Changing a nanobody against ribosomal protein uS17

The target, small ribosomal subunit protein uS17 from Treponema denticola: METTENTKKIGKREFVGIVTSDKMNKTIVVEVRTKKLHKLYKKYVSSSKKYKAHDEENTAHIGDTVRIVEHKPISKDKAWMLTEVIERAK

The starting nanobody: QVQLQESGGGLVQAGGSLRLSCAASGTISSIFYNGWYRQAPGKERELVAGINSNGNIKYADSVKSRFTISRDNAKNTVYLQMNSLKPEDTAVYYCAAVDYDNYGIMYWGQGTQVTVSS

Backbone model:
């Protein structure tokens, strides 16, 4: 009856990515890399995009793998919030 | 693509135990993180336990010492042993995975219901 989809009814969008900048107070830049099926030549291609996310406690640092969630913009460029540090950089 | 399937949920009396399993299939060789999350009615989904590929483990404070996460690499299965269960542990439990080749996606299972009665 229901389809077996892994992301159904999760709510706000979320991404996992790598912190590429922690220079700003309470703000990190997270690079998110995804694969998309290219319909024309039917193969997956990688794309990446950077997001500014709020990090209230300055807990994430360059190289960390983090989870960010969508929220209303705190500032012009900052519409994401750090929710979890999945793995620290080595 | 990674597919995750949870099992082992059910109804249990307070003080009891359950063991959840999460079997992974598909392109699983680059998974570096597995986690268990839960969502009770009217609440946001929260981390319960996580394990990375080098064996580092993390737990939510509310489940420390009662829950144990483990991974059987031969079976591509992650377990959550839940002991001393309390009514507040009642939730849908989801397993999750992240792989190095596709950081933008956290893969999720369909969830398994755990209900703890007093």
């Amino acid at each position: 009856m229901e389809t077996t989809e892994n992301t159904k009814k999760i709510g706000k969008r979320e991404f996992v990515g790598i912190v590429t900048s922690d220079k700003m107070n309470k703000t990190i830049v997270v690079e998110v890399r995804t694969k998309k099926l290219h319909k024309l030549y039917k193969k997956y291609v990688s794309s990446s995009k950077k997001y500014k996310a709020h990090d209230e406690e300055n807990t994430a640092h360059i190289g960390d793998t983090v989870r960010i969630v969508e929220h209303k913009p705190i500032s012009k460029d900052k519409a994401w919030m750090l929710t979890e540090v999945i793995e620290r950089a080595k | 693509q990674v597919q995750l399937q949870e099992s082992g949920g059910g109804l249990v009396q307070a003080g009891g135990s359950l063991r959840l399993s999460c079997a992974a299939s598909g392109t699983i060789s680059s998974i570096f993180y597995n986690g268990w999350y839960r969502q009770a009615p009217g609440k946001e989904r929260e981390l319960v336990a996580g394990i990375n590929s080098n064996g580092n483990i993390k737990y939510a404070d509310s489940v420390k010492s009662r829950f144990t996460i483990s991974r059987d690499n031969a079976k591509n299965t992650v377990y959550l042993q839940m002991n001393s269960l309390k009514p507040e542990d009642t939730a849908v439990y989801y397993c999750a995975a992240v792989d190095y080749d596709n950081y933008g996606i956290m893969y999720w299972g369909q969830g398994t219901q755990v209900t703890v009665s007093s």

The site lies on the target's strands, where hydrophobic F15, V16 and I86 sit among acidic E14, E84 and E87 and basic R33, K35 and R67. The binder approaches with its three CDR loops and part of its framework. Residues are numbered sequentially along each chain. All structures and outcomes here are computed from models of the interface, not measured.

1. What do the binder changes F32L in CDR1, K58R in CDR2 and M106F in CDR3 do together? Prediction: binding is essentially unchanged. L32 loses phenylalanine's packing against target T65 and only grazes E87. R58 keeps lysine's salt bridge to target E84 and hydrogen bond to the V85 backbone. F106 adds target I86 to methionine's contacts with V16 and R67. Gains and losses may cancel, and the starting design stays.

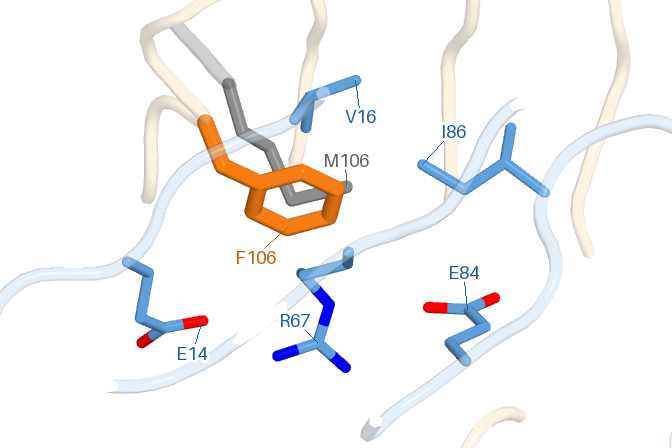
M106F near target V16, R67 and I86, with the old side chain gray, the new one orange and target residues blue. Dashes in these pictures mark polar contacts in a single prediction; the text counts only contacts that most of the models share.

2. What if M106F comes with Y103P and I105Y, also in CDR3? Prediction: binding is improved. Y105 packs against target T34, where isoleucine had no lasting contact, and F106 again reaches I86. P103 gives up tyrosine's packing on target V16 and I18 and its backbone hydrogen bonds to V16 and R33, but binder G104 now bonds to both backbones. Proline may help shape the loop, though no change can be credited alone. This becomes the best design so far.

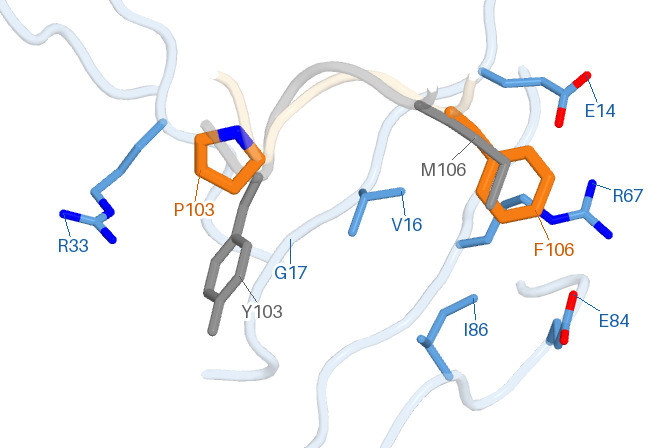
M106F and Y103P near target V16, R33, R67 and I86.

3. How does Y33S in CDR1 fare? Prediction: binding is reduced, and the mutant has no reliable placement. Tyrosine hydrogen-bonds to target E84 and packs against I86. Serine keeps a hydroxyl but is probably too short for either job.

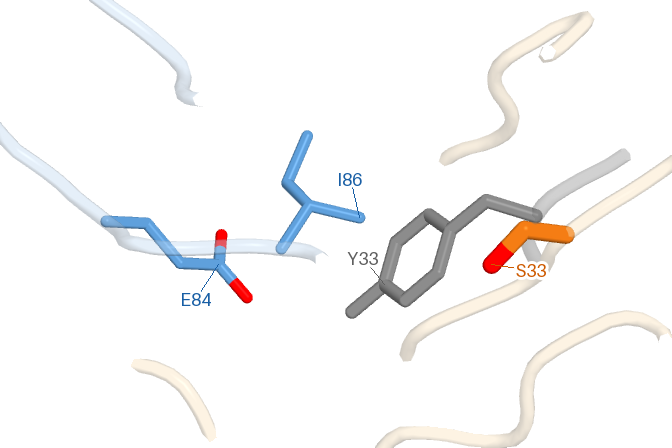
Y33S beside target E84 and I86.

4. What follows from D101Y and G104P in CDR3? Prediction: reduced binding, with an uncertain pose. D101 only brushes target K35, whereas G104 pairs with the backbone of V16 and R33. Proline lacks the amide hydrogen used in such pairing, a plausible cause, although Y101 may contribute.

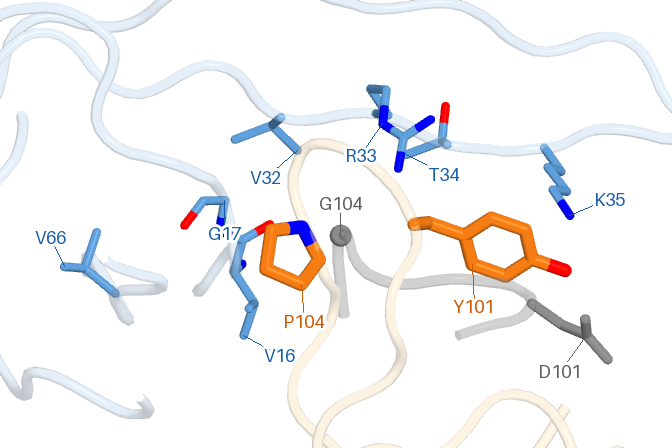
G104P and D101Y near target V16, R33 and K35.

5. What does Y33V do? Prediction: binding is greatly reduced, and no dependable pose emerges. Valine is hydrophobic, like target I86, but lacks tyrosine's reach and cannot hydrogen-bond to E84 through its side chain.

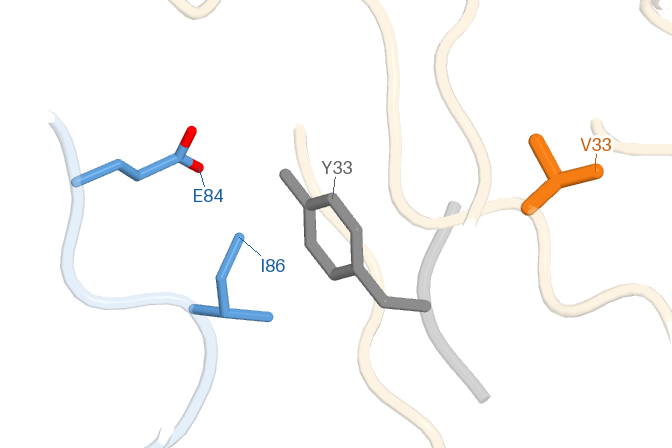
Y33V beside target E84 and I86.

6. How about N102W with P103D in CDR3? Prediction: the pair reduces binding. Old and new side chains alike make only light contact, but the binder shifts. Its Y105 gains packing on target F15, while G104 loses its backbone bond to R33 and N52 loses contact with E87. The loop's shape may matter more here than side-chain contact.

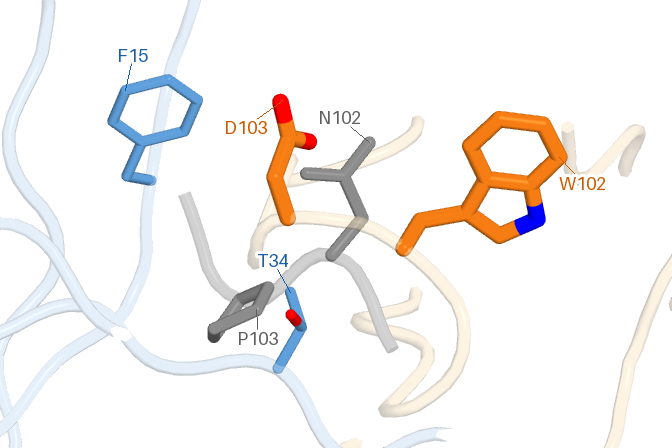
N102W and P103D near target F15 and T34.

7. What happens with Y33Q? Prediction: a large reduction in binding, without a trustworthy pose. Glutamine could in principle hydrogen-bond to target E84, but has no ring to lay against I86. Together with serine and valine, it suggests that this position needs tyrosine's combination of ring and hydroxyl.

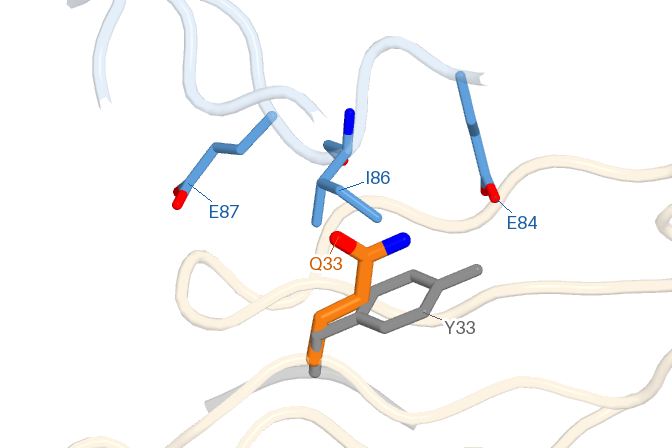
Y33Q near target E84, I86 and E87.

8. What if Y33S is joined by F32A and, in CDR3, Y100D? Prediction: binding is sharply reduced, and the placement is unclear. The mutant removes F32, which packs against target T65, and Y100, which has no persistent contact. Y33S is already harmful alone, and the companions' separate effects are unknown.

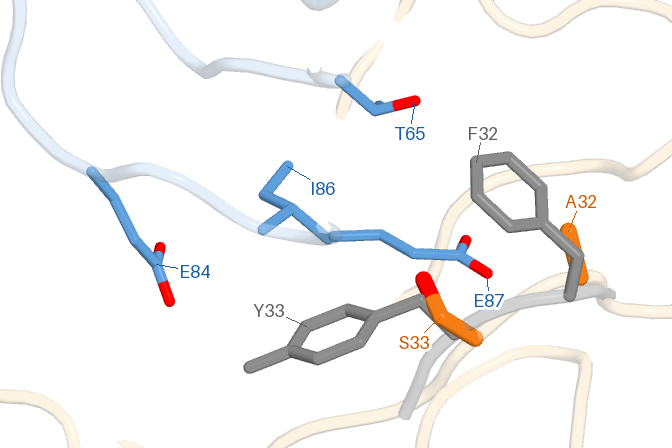
Y33S and F32A near target T65, E84 and I86.

9. How do Y33E, K58Q and G104I fare together? Prediction: greatly reduced binding, with no reliable pose. Y33E brings a negative charge toward target E84, while K58Q removes the positive charge that pairs with it. Isoleucine may also crowd the backbone pairing with V16 and R33. Any of these could be responsible.

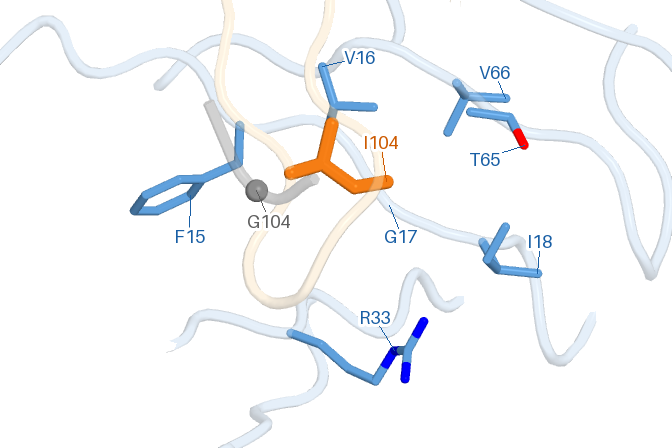
G104I near target F15, V16 and R33.

10. What comes of F32R, D101Q and G104D? Prediction: binding is much reduced, and the model cannot place the binder with confidence. The original residues pack against target T65, graze K35 and pair with the V16 and R33 backbone, respectively. Aspartate may fit poorly where glycine lies so close to the target, but that effect is not isolated.

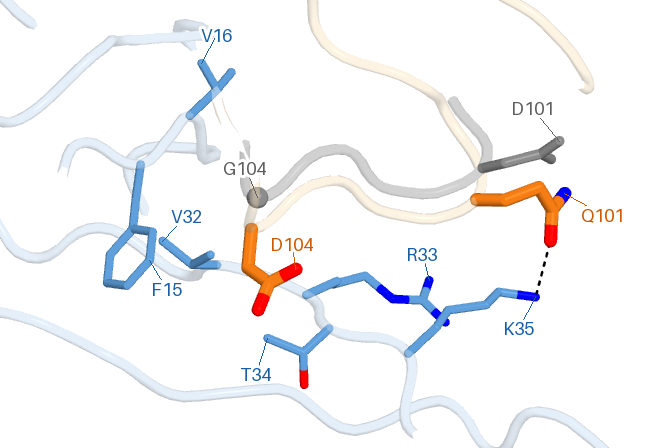
G104D and D101Q near target V16, R33 and K35.

11. And G104E with Y105L? Prediction: these changes reduce binding steeply, leaving the pose in doubt. Glutamate adds bulk and charge where the backbones meet, and leucine replaces the ring resting on target T34. Every mutant replacing G104 has fared worse, though always with other changes present.

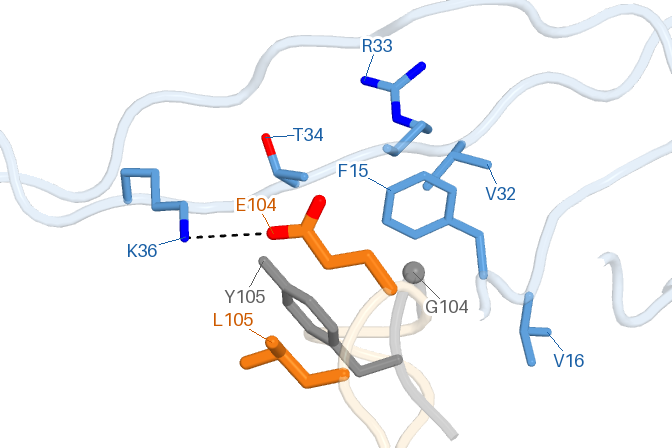
G104E and Y105L near target V16, R33 and T34.

12. What does K58I do alone? Prediction: binding is strongly reduced, with no credible placement. Isoleucine's side chain can form neither lysine's salt bridge to target E84 nor its hydrogen bond to the V85 backbone. Arginine retained these in the first mutant, so a long, positive side chain seems to be the requirement.

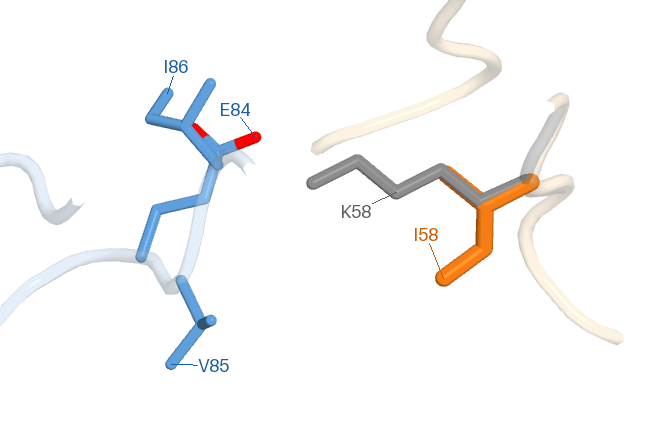
K58I beside target E84, V85 and I86.

13. What is the effect of F32S? Prediction: it improves binding. Serine gives up the packing on target T65 and makes no lasting contact. Elsewhere, binder K58 gains a hydrogen bond to the target's I86 backbone and N102 packs against T34 and K35, while V98 loosens from V16. Removing the ring may let the loops settle better. F32S is carried into the new best design so far.

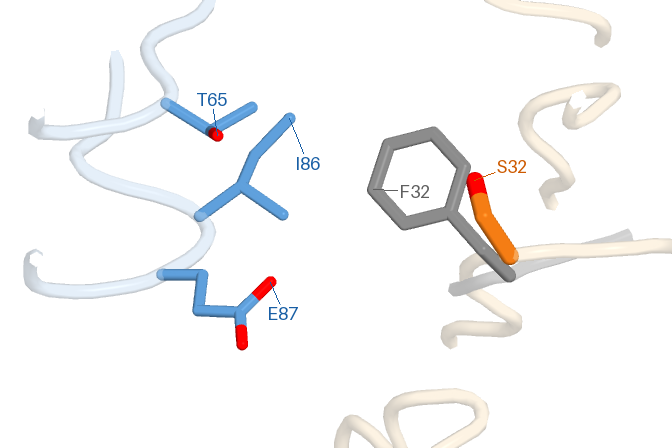
F32S near target T65, I86 and E87.

14. Where do Y33D, D101N and Y105L lead? Prediction: to greatly reduced binding and an uncertain pose. The rings packing against target I86 and T34 both go, and D33 may repel E84. D101N alters a residue that merely brushes K35. Earlier mutants make Y33D a likely contributor.

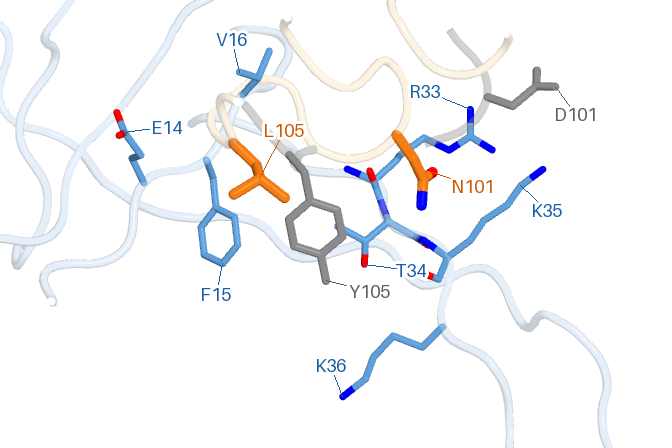
Y105L and D101N near target T34 and K35.

15. How does P103M fare? Prediction: binding is greatly reduced. Proline only skims target V16 and R33, whereas methionine makes a backbone hydrogen bond to V16. The binder shifts, its V98 packing on target V16, F106 packing on E14 and N52 bonding to E87. These gains do not explain the result; proline's rigidity may hold a more favorable loop shape.

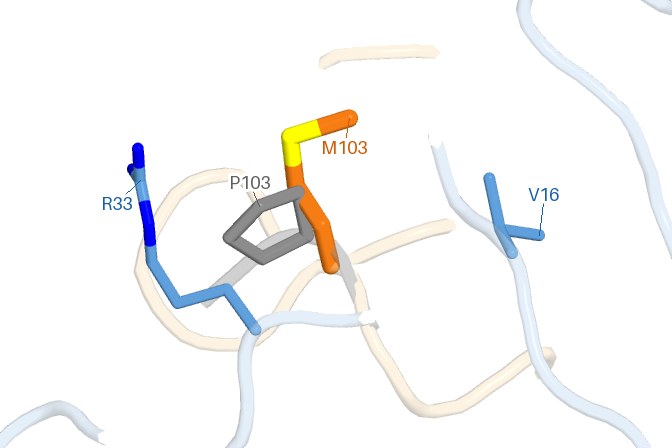
P103M beside target V16 and R33.

16. What about V98G and Y105F in CDR3? Prediction: a steep reduction in binding, with no convincing pose. V98 lightly touches target V16, and Y105 packs against T34. Glycine may loosen the loop, while phenylalanine keeps the ring but drops the hydroxyl. The two effects cannot be separated.

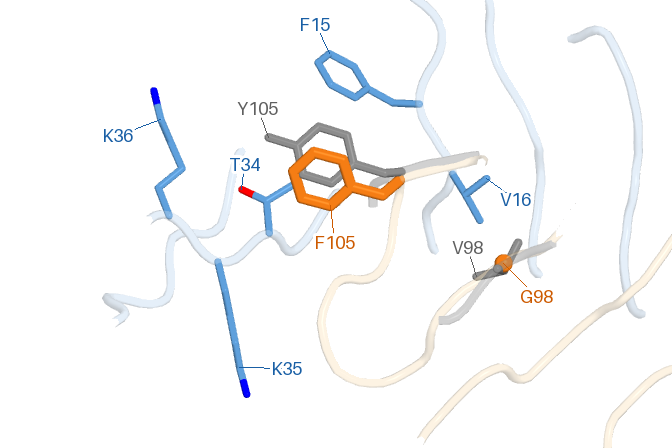
Y105F and V98G near target V16 and T34.

17. What do I31L in CDR1 and I57T in CDR2 do? Prediction: binding is improved. Neither position has a sustained target contact before or after, and binder N54 loses a hydrogen bond to target E87, so the contacts do not explain the gain. Both changes are kept.

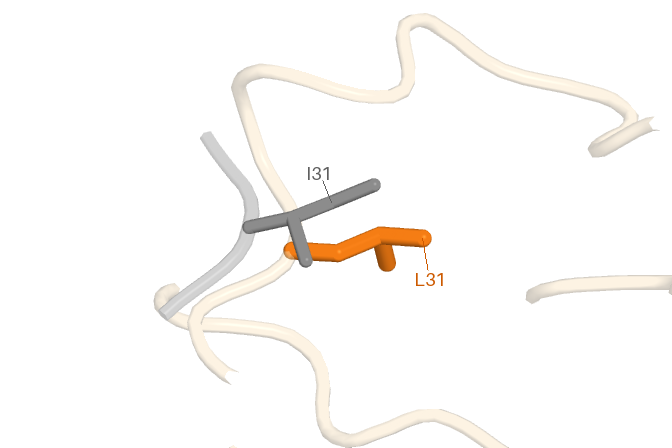
I31L, with no target residue close enough to be drawn.

That mutant is the best overall, carrying I31L, F32S, I57T, Y103P, I105Y and M106F. Its predicted binding is greatly improved over the start, and its interface is modelled with confidence.

The final sequence: QVQLQESGGGLVQAGGSLRLSCAASGTISSLSYNGWYRQAPGKERELVAGINSNGNTKYADSVKSRFTISRDNAKNTVYLQMNSLKPEDTAVYYCAAVDYDNPGYFYWGQGTQVTVSS

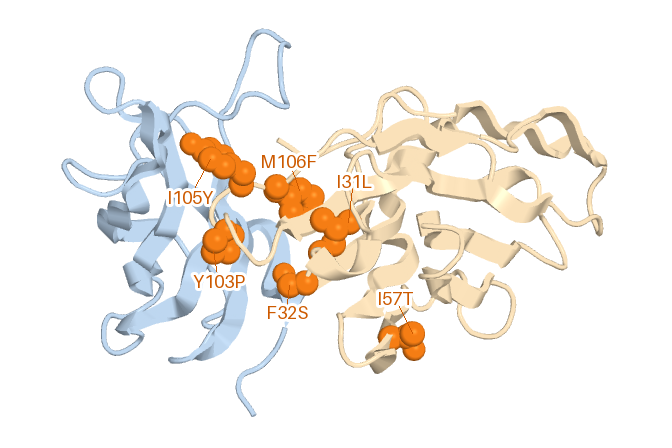
The final complex, with the target pale blue, the binder pale orange and side chains that differ from the start as orange spheres.

The predictions favor a binder that surrounds target E84 with polar partners: a tyrosine at 33 that also covers I86, framework Y37, and a long, positive side chain at 58 that also reaches the neighboring backbone. Binder N52 and W108 add hydrogen bonds to target E87 and E14.

In CDR3, they favor proline at 103 and glycine at 104, whose backbone pairs with target V16 and R33. Around these, binder N102 meets target T34 and K35, V98 packs on V16, Y105 rests on F15 and T34, and F106 covers V16, R67 and I86. Support for residues changed only in combination, including 104 to 106, is less direct.

At binder position 32, the models prefer small serine to phenylalanine. They argue against replacing Y33 with smaller or acidic residues, removing the charge at 58, adding a side chain at 104 or giving up the proline at 103, even for extra contacts.